# Swaps in a minibinder for a type I restriction endonuclease

The target is a type I restriction endonuclease from Pseudomonadota, or possibly one domain of it.

Target sequence: MENSANKLKIHTEHVAKMGVFCTTEETTKQALIMPLLDILGFTPYDPRKVKAEYSADFPGVKANERVDYALFCHDVPVMFIEAKSFSEQIDNHCPQLSRYFNSTPEVTISAITNGVEWRFFTDLKQKNIMDSTPFLKIRMDSLTHSDITQLFRFRYDKFKPEALRTLAE

Starting binder sequence: SLEEAAEAARNDEEFQELLEEFGYRFSDDAVVQYDDDGEIDELFLEIDNINSPDGEETLYLTVEQISELRDELEEELRRR

In silico complex, binder last:
Amino acid sequence: MENSANKLKIHTEHVAKMGVFCTTEETTKQALIMPLLDILGFTPYDPRKVKAEYSADFPGVKANERVDYALFCHDVPVMFIEAKSFSEQIDNHCPQLSRYFNSTPEVTISAITNGVEWRFFTDLKQKNIMDSTPFLKIRMDSLTHSDITQLFRFRYDKFKPEALRTLAE
Amino acid sequence: SLEEAAEAARNDEEFQELLEEFGYRFSDDAVVQYDDDGEIDELFLEIDNINSPDGEETLYLTVEQISELRDELEEELRRR
């Protein structure tokens, strides 16, 4: 029986088993990050929903700067994701991600992940300014029922930025 | 309602016995999603594998999938 909850459970087991074999950022993206995006309805094979190595032209963007993924709903960007390799410890300080978030008013959610840990940020302290601390932390190798409930709010067909900000409060 | 249907399925002793015949049992837990109006939008019942040495063999099923599973298990039992 396939459904989103079972797909997340299977993915949890996959991350727990296969994470240690992801020795580069690229293998982490391929094996741990893109499969989760697909489960959430942001299939990486649909370039209208997921734009990898996304770059934008705004004042203050640095040369060749890009974010690893930009997620879109109906031609509107809704989320930016920065990826690290599986073995790398996540740091909340990500100036690149902050510049993109702060320069893109439509985007009110961002994430930093190494494939096993996901940290989600919004703009609770000042509208359109990425918070310095995450509102949600999830470990993909040990999802709880609450984690699954939270992840379901990020699904393509359920993604509502204002509802996610309300959850963060 | 989804909640009423889920409770009816979980409390059905004949269905509980059918599940156990195939090595499954309802757990005490569920995953629930609410819409903006506070109404239940999605509900997933948790079923455990009784013979699993650990909890990694848990399944989540919608109310519709619970009904489908019941039909499948009843047919499989007839074939045995």

All structures and binding outcomes here come from prediction, not measurement.

## Variant 1

Briefly, what do the binder swaps V to N at position 32 and E to Y at position 56 do to binding?

They are predicted to impair it. Position 32 lies in strand 2 and position 56 in a loop, but neither design docks convincingly, so contacts cannot explain the drop. The starting binder remains the parent sequence, the best design so far.

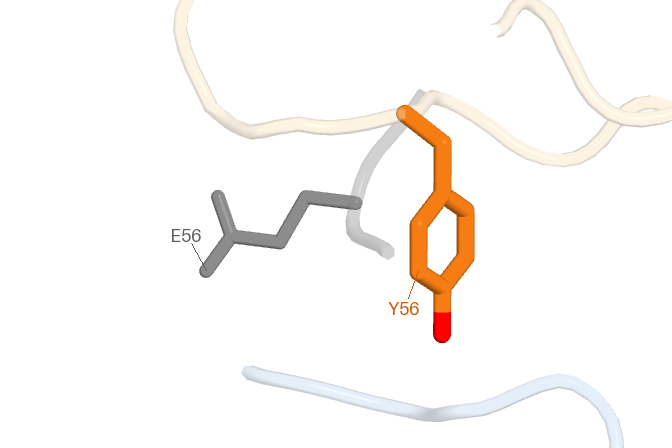
E to Y at position 56, with the old binder overlaid on the new pose, the old side chain gray and the new orange; target residues, blue in other close-ups, are too distant to appear. Throughout, dashed lines are the polar contacts of just the one model drawn; the text follows the consensus of the predictions, so the two can differ.

## Variant 2

True or false: G to D at position 38 changes binding very little.

False; predicted binding improves greatly. The binder now takes a definite position, with D38, in a loop, forming a salt bridge to target R153. Aspartate supplies a complementary charge and may also restrain a loop that glycine leaves flexible. This variant becomes the parent sequence.

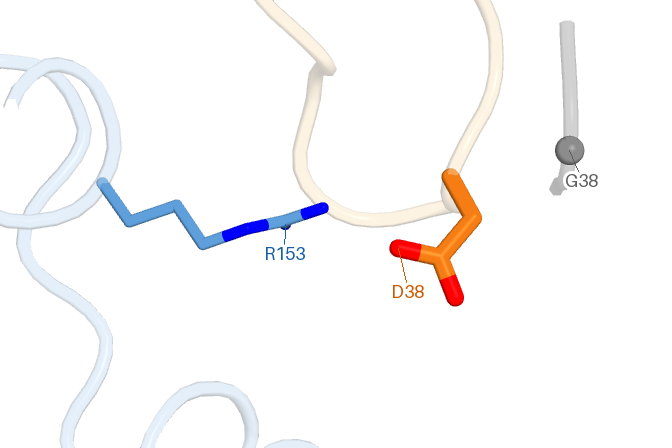
G to D at position 38, with target R153.

## Variant 3

Before ordering a variant with Q to E at position 65, should one expect better or worse binding?

Much worse, by prediction. Binder Q65, in helix 3, rests against target M1 and hydrogen-bonds to target N3 and the E2 backbone. With glutamate, no reliable complex emerges. Glutamate has a similar shape but lacks the amide's hydrogen-bond donor and brings negative charge near target E2; either could hurt. Q65 stays.

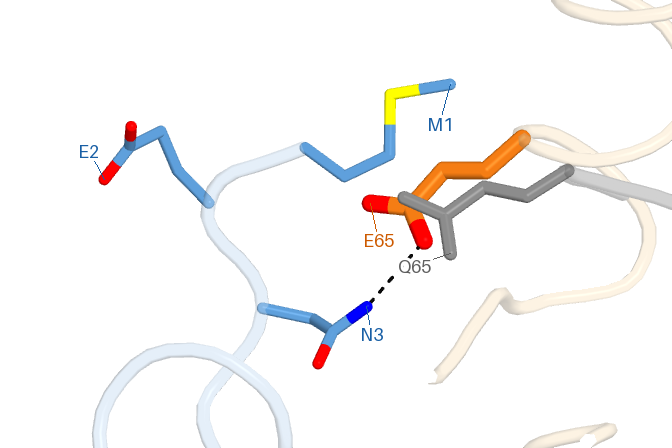
Q to E at position 65, with target M1, E2 and N3.

## Variant 4

Could V to Y at position 31 give the target a stronger partner?

No, a far weaker one is predicted. Binder V31, in strand 2, nestles against target H145, I148 and F152, whereas the variant cannot be placed with confidence. A tyrosine ring is probably too bulky for this patch. The swap is dropped.

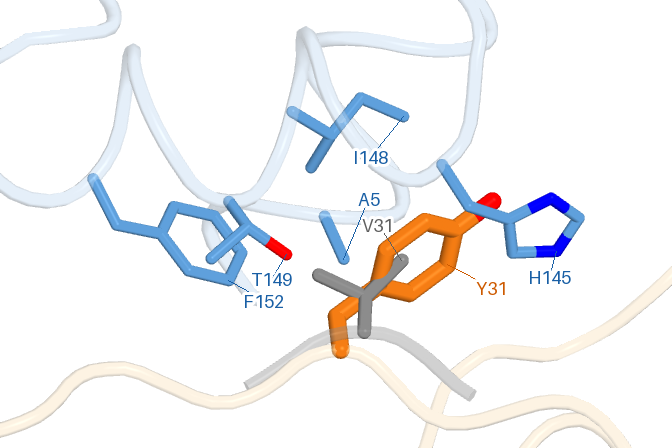
V to Y at position 31, with target H145, I148 and F152.

## Variant 5

Does Q to M at position 65 raise, lower or preserve binding?

It lowers predicted binding sharply. Methionine touches target M1 and N3 but loses glutamine's hydrogen bonds to N3 and the E2 backbone. New packing of binder T58 on target K9, and binder Y60 on target N6, does not compensate. The site seems to need polar bonds as well as bulk, and Q65 stays.

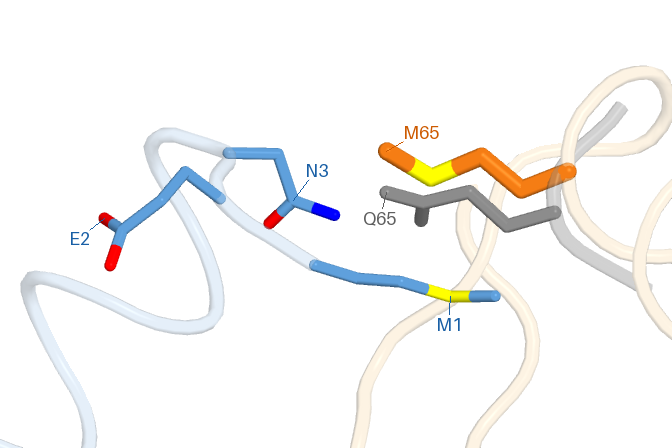
Q to M at position 65, with target M1, E2 and N3.

## Variant 6

Do V to I at position 31 and T to S at position 58 strengthen binding?

Yes, modelled binding strengthens. Binder I31 keeps target H145 and I148 but loses F152, while S58, in strand 4, only grazes target K9, as threonine does.

Nearby contacts shift. Binder Q33 leaves target R155 and K158 to lean on T149 and hydrogen-bond to its backbone. Binder V32 loses its backbone bond to T149, and binder D36 gains a salt bridge to target K160. The longer isoleucine may reseat strand 2, though neither swap is tested alone. Both enter the parent sequence.

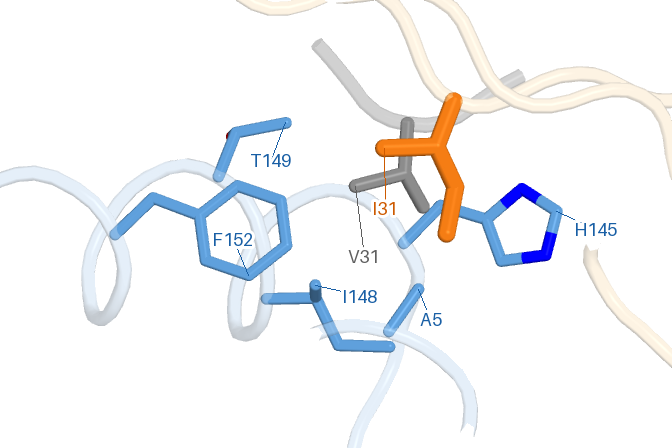
V to I at position 31, with target H145, I148, T149 and F152.

## Variant 7

In brief, how do V to P at position 32 and L to F at position 61 affect binding?

They have essentially no predicted effect. Binder P32 makes a backbone hydrogen bond to target T149, which valine only brushes, and binder F61, in strand 4, covers target M1 as leucine does. Other changes may cancel: binder I31 gains target F152, for example, while binder E42 loses its salt bridge to target R155. Neither swap is kept.

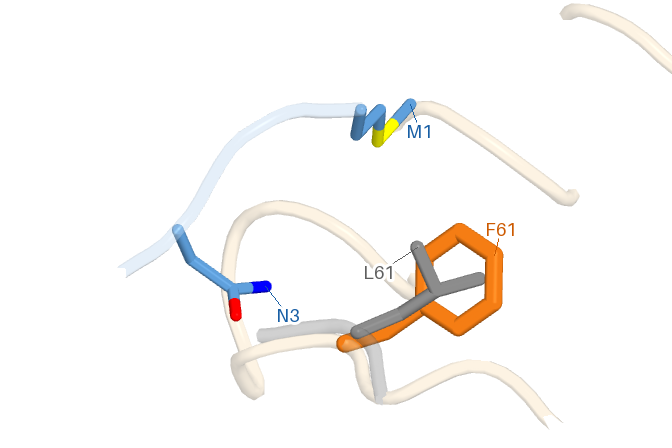
L to F at position 61, with target M1 and N3.

## Variant 8

True or false: Y to R at position 60 with L to I at position 69 changes binding very little.

False; predicted binding deteriorates severely, with no dependable docking. In the parent sequence, Y60 makes backbone hydrogen bonds from strand 4 to target N3 and N6, lies against target A5, N6, K9 and H145, and hydrogen-bonds to H145. Binder L69, in helix 3, meets target M1. Trading the ring for a positive charge near target K9 is a plausible cause, but either swap could contribute. Both are dropped.

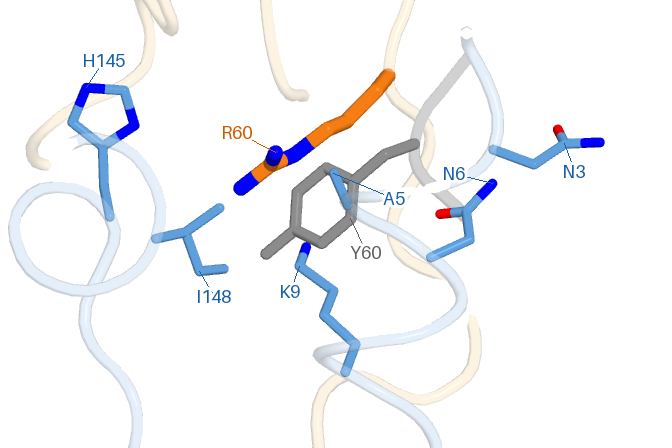
Y to R at position 60, with target N3, A5, N6, K9 and H145.

## Variant 9

Would a variant with I to Y at position 31 and Y to Q at position 34 bind better or worse than the parent sequence?

Worse; computed binding drops steeply. Binder Y34 hardly reaches target R153, whereas Q34 contacts target F152 and K158 and hydrogen-bonds to R155. However, binder Y31 loses target I148 and only skims H145, binder D29 leaves H145, and binder Q33 leaves target T149. As in variant 4, tyrosine at position 31 looks like a poor fit, although it is not isolated here. Neither swap is kept.

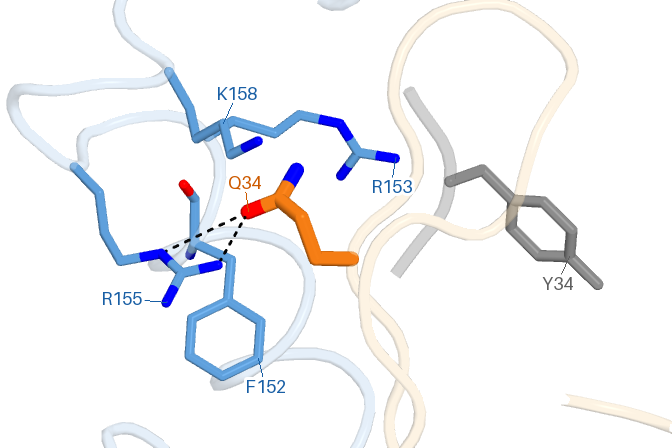
Y to Q at position 34, with the old binder overlaid on the new pose beside target F152, R153, R155 and K158.

## Variant 10

Can you work out whether I to V at position 31 and E to D at position 46 give the target a stronger partner?

They give a weaker one, by prediction. Binder V31 regains target F152, and the shifts of variant 6 reverse, removing the salt bridge between binder D36 and target K160. In strand 3, the shorter D46 loses glutamate's faint contact with target H145. This fits a preference for isoleucine at position 31, but the two effects cannot be separated. The parent sequence stands.

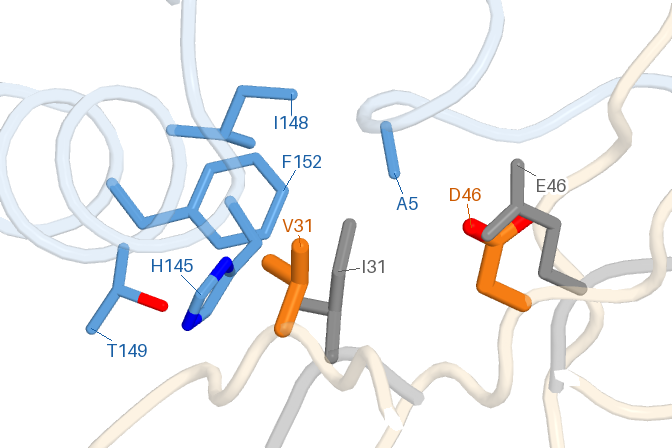
I to V at position 31 and E to D at position 46, with target H145, I148 and F152.

## Variant 11

In the current parent sequence, does Q to E at position 65 raise, lower or preserve binding?

It lowers predicted binding. This time binder E65 keeps contact with target M1 and a hydrogen bond to N3, but the bond to the target's E2 backbone disappears, consistent with a need for glutamine's donor group. Binder Q33 also loses target T149. Q65 stays.

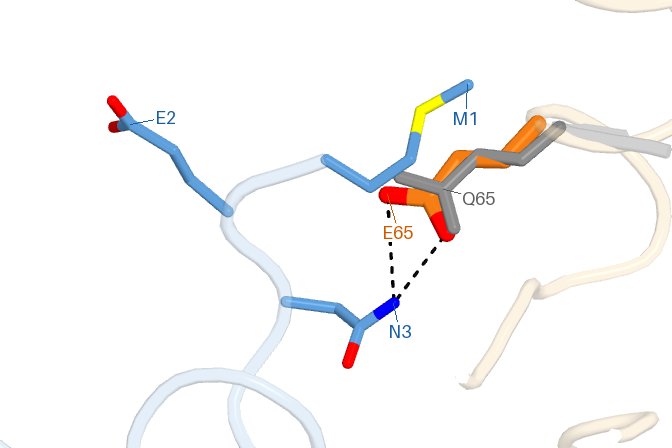
Q to E at position 65, with target M1, E2 and N3.

## Variant 12

Does V to P at position 32, on its own, strengthen binding?

No, predicted binding gets much weaker, and the binder's placement becomes uncertain. Binder V32 scarcely meets target T149, so the cause may be structural: proline lacks a backbone NH and often distorts strands. Variant 7 differs only by F61, which apparently offsets the damage in a way the contacts do not explain. V32 stays.

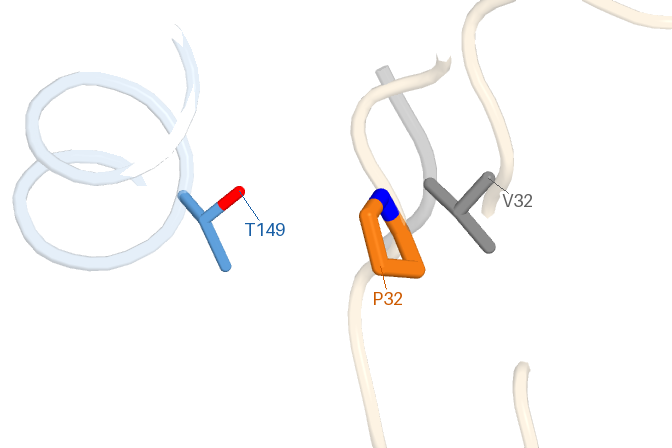
V to P at position 32, with target T149.

## Variant 13

Briefly, what do S to K at position 58 and L to R at position 59 do to binding?

They are predicted to impair it greatly. Binder S58 and L59 lightly touch target K9 and N6, respectively, and the variant has no trustworthy docking. Two added positive charges may repel target K9, or losing leucine may unsettle strand 4. Both swaps are dropped.

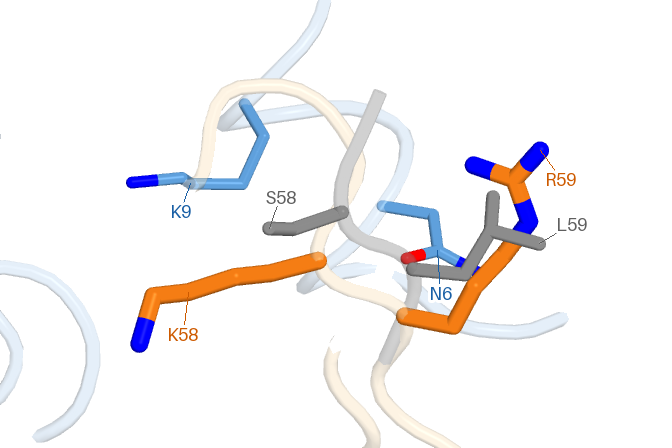
S to K at position 58 and L to R at position 59, with target N6 and K9.

## Variant 14

True or false: I to P at position 31 with Q to L at position 33 changes binding very little.

False; modelled binding deteriorates. Binder P31 loses target I148 and most of its contact with H145. Binder L33 makes a backbone hydrogen bond to target T149 but lacks glutamine's packing against T149 and F152. Binder V32 and Y34 pick up contacts, while binder E56 loses a backbone bond to target K9. Poorer packing at the swapped positions or a distorted strand could be responsible. Neither swap is kept.

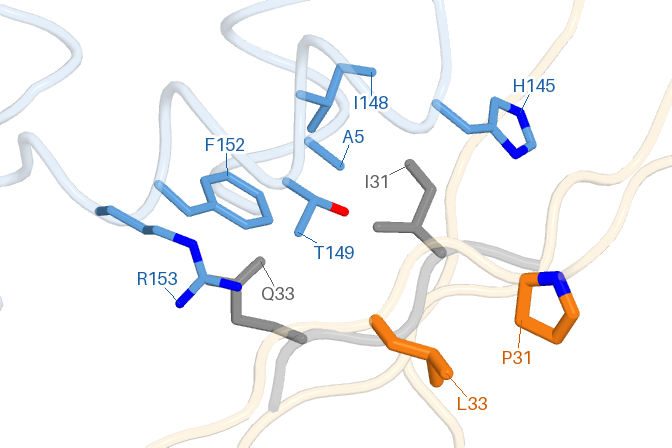
I to P at position 31 and Q to L at position 33, with target H145, I148, T149 and F152.

## Variant 15

Suppose you order Q to Y at position 33 with S to W at position 58: should it bind better or worse?

Better; predicted binding improves. Binder Y33 gives up glutamine's contacts with target T149, keeps F152 and adds R153. Binder W58 lies against target K9 and makes a backbone hydrogen bond to it, where serine barely reaches. Aromatic rings pair well with the long, cationic side chains of arginine and lysine, so either swap could help. Both enter the parent sequence.

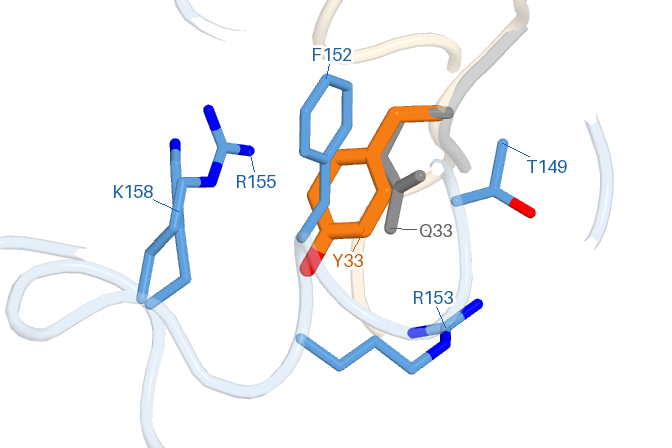
Q to Y at position 33, with target T149, F152 and R153.

## Variant 16

Could V to P at position 32 give the target a stronger partner than this new parent sequence?

No, a weaker one is expected. Both residues only brush target T149, so the contacts offer no explanation. Strain in strand 2 is again plausible, and V32 stays.

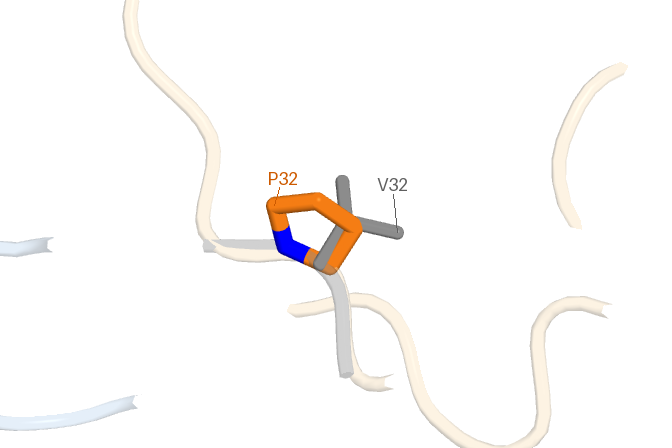
V to P at position 32, with no target residue near enough to show.

## Variant 17

Do W to T at position 58 and L to F at position 61 raise, lower or preserve binding?

They roughly preserve predicted binding. Binder T58 keeps the backbone bond to target K9 without tryptophan's packing. Binder F61 meets target M1 as leucine does, while binder L69 loses that contact. Tryptophan may be dispensable, unless phenylalanine masks its loss. The parent sequence is unchanged.

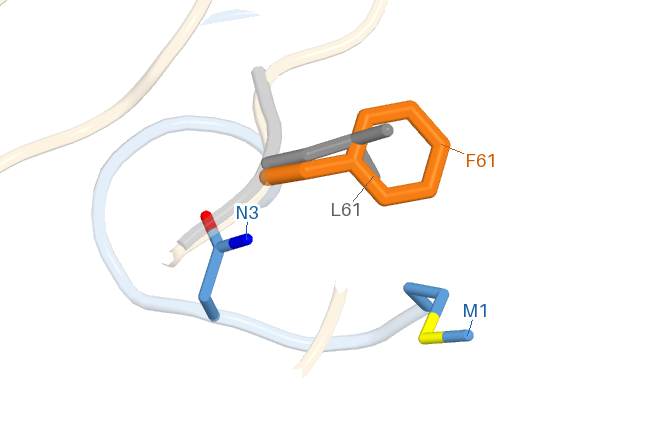
L to F at position 61, with target M1 and N3.

## Variant 18

Does Y to V at position 33 strengthen binding?

No, predicted binding gets far weaker. Valine still touches target F152 but no longer reaches R153. This lone swap suggests that tyrosine's value lies in spanning both residues. Y33 stays.

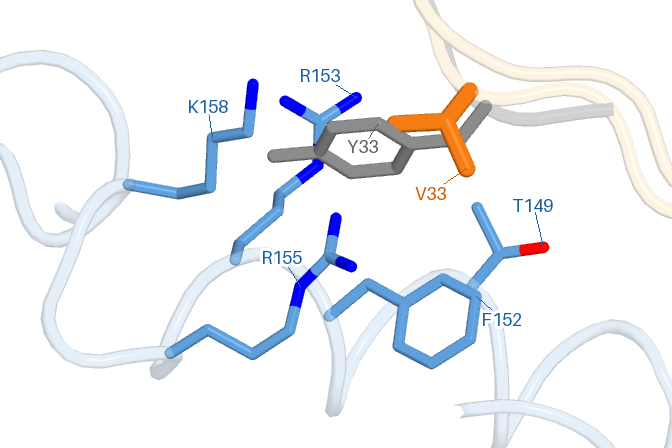
Y to V at position 33, with target T149, F152 and R153.

## What the target wants from a binder

The best design is variant 15, predicted to bind far better than the start and with a confidently modelled interface. It carries V to I at position 31, Q to Y at position 33, G to D at position 38 and T to W at position 58.

Final binder sequence: SLEEAAEAARNDEEFQELLEEFGYRFSDDAIVYYDDDDEIDELFLEIDNINSPDGEEWLYLTVEQISELRDELEEELRRR

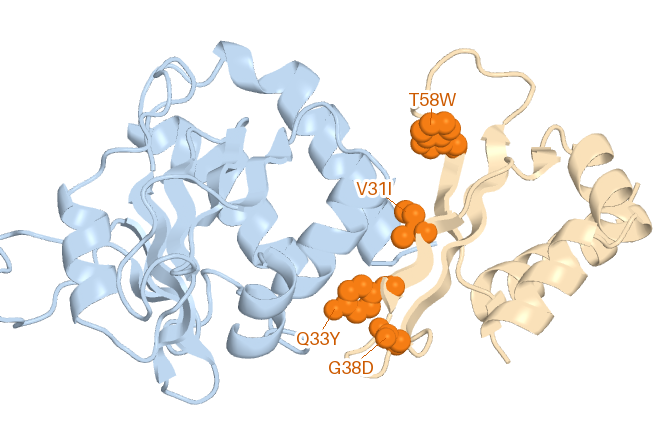
The whole final complex, with the target pale blue, the binder pale orange and side chains that differ from the start as orange spheres.

Along binder strand 2, the predictions favor a branched aliphatic residue at position 31, probably isoleucine, against target H145 and I148, and tyrosine at position 33 across target F152 and R153. Binder F44 adds aromatic packing on target N3, A5 and F152, while binder D29 and E46 meet target H145.

They also favor acidic residues facing the target's basic patch: binder D36, D41 and E42 pair with target K160, K158 and R155, respectively. Binder D38 brings a large predicted gain, although its salt bridge to target R153 is not among the final contacts.

Near the target's N terminus, they favor keeping binder Y60, with its packing and hydrogen bonds, and the amide of Q65 for target N3 and the E2 backbone. Hydrophobic residues at binder positions 61 and 69 cover target M1. Position 58 appears to accept several uncharged side chains beside target K9.

The predictions argue against tyrosine at position 31, valine at 33, and glutamate or methionine at 65. Proline in strand 2 fares poorly except when P32 accompanies F61. Positive charges at positions 58 to 60 also look unfavorable, though that evidence comes only from paired swaps.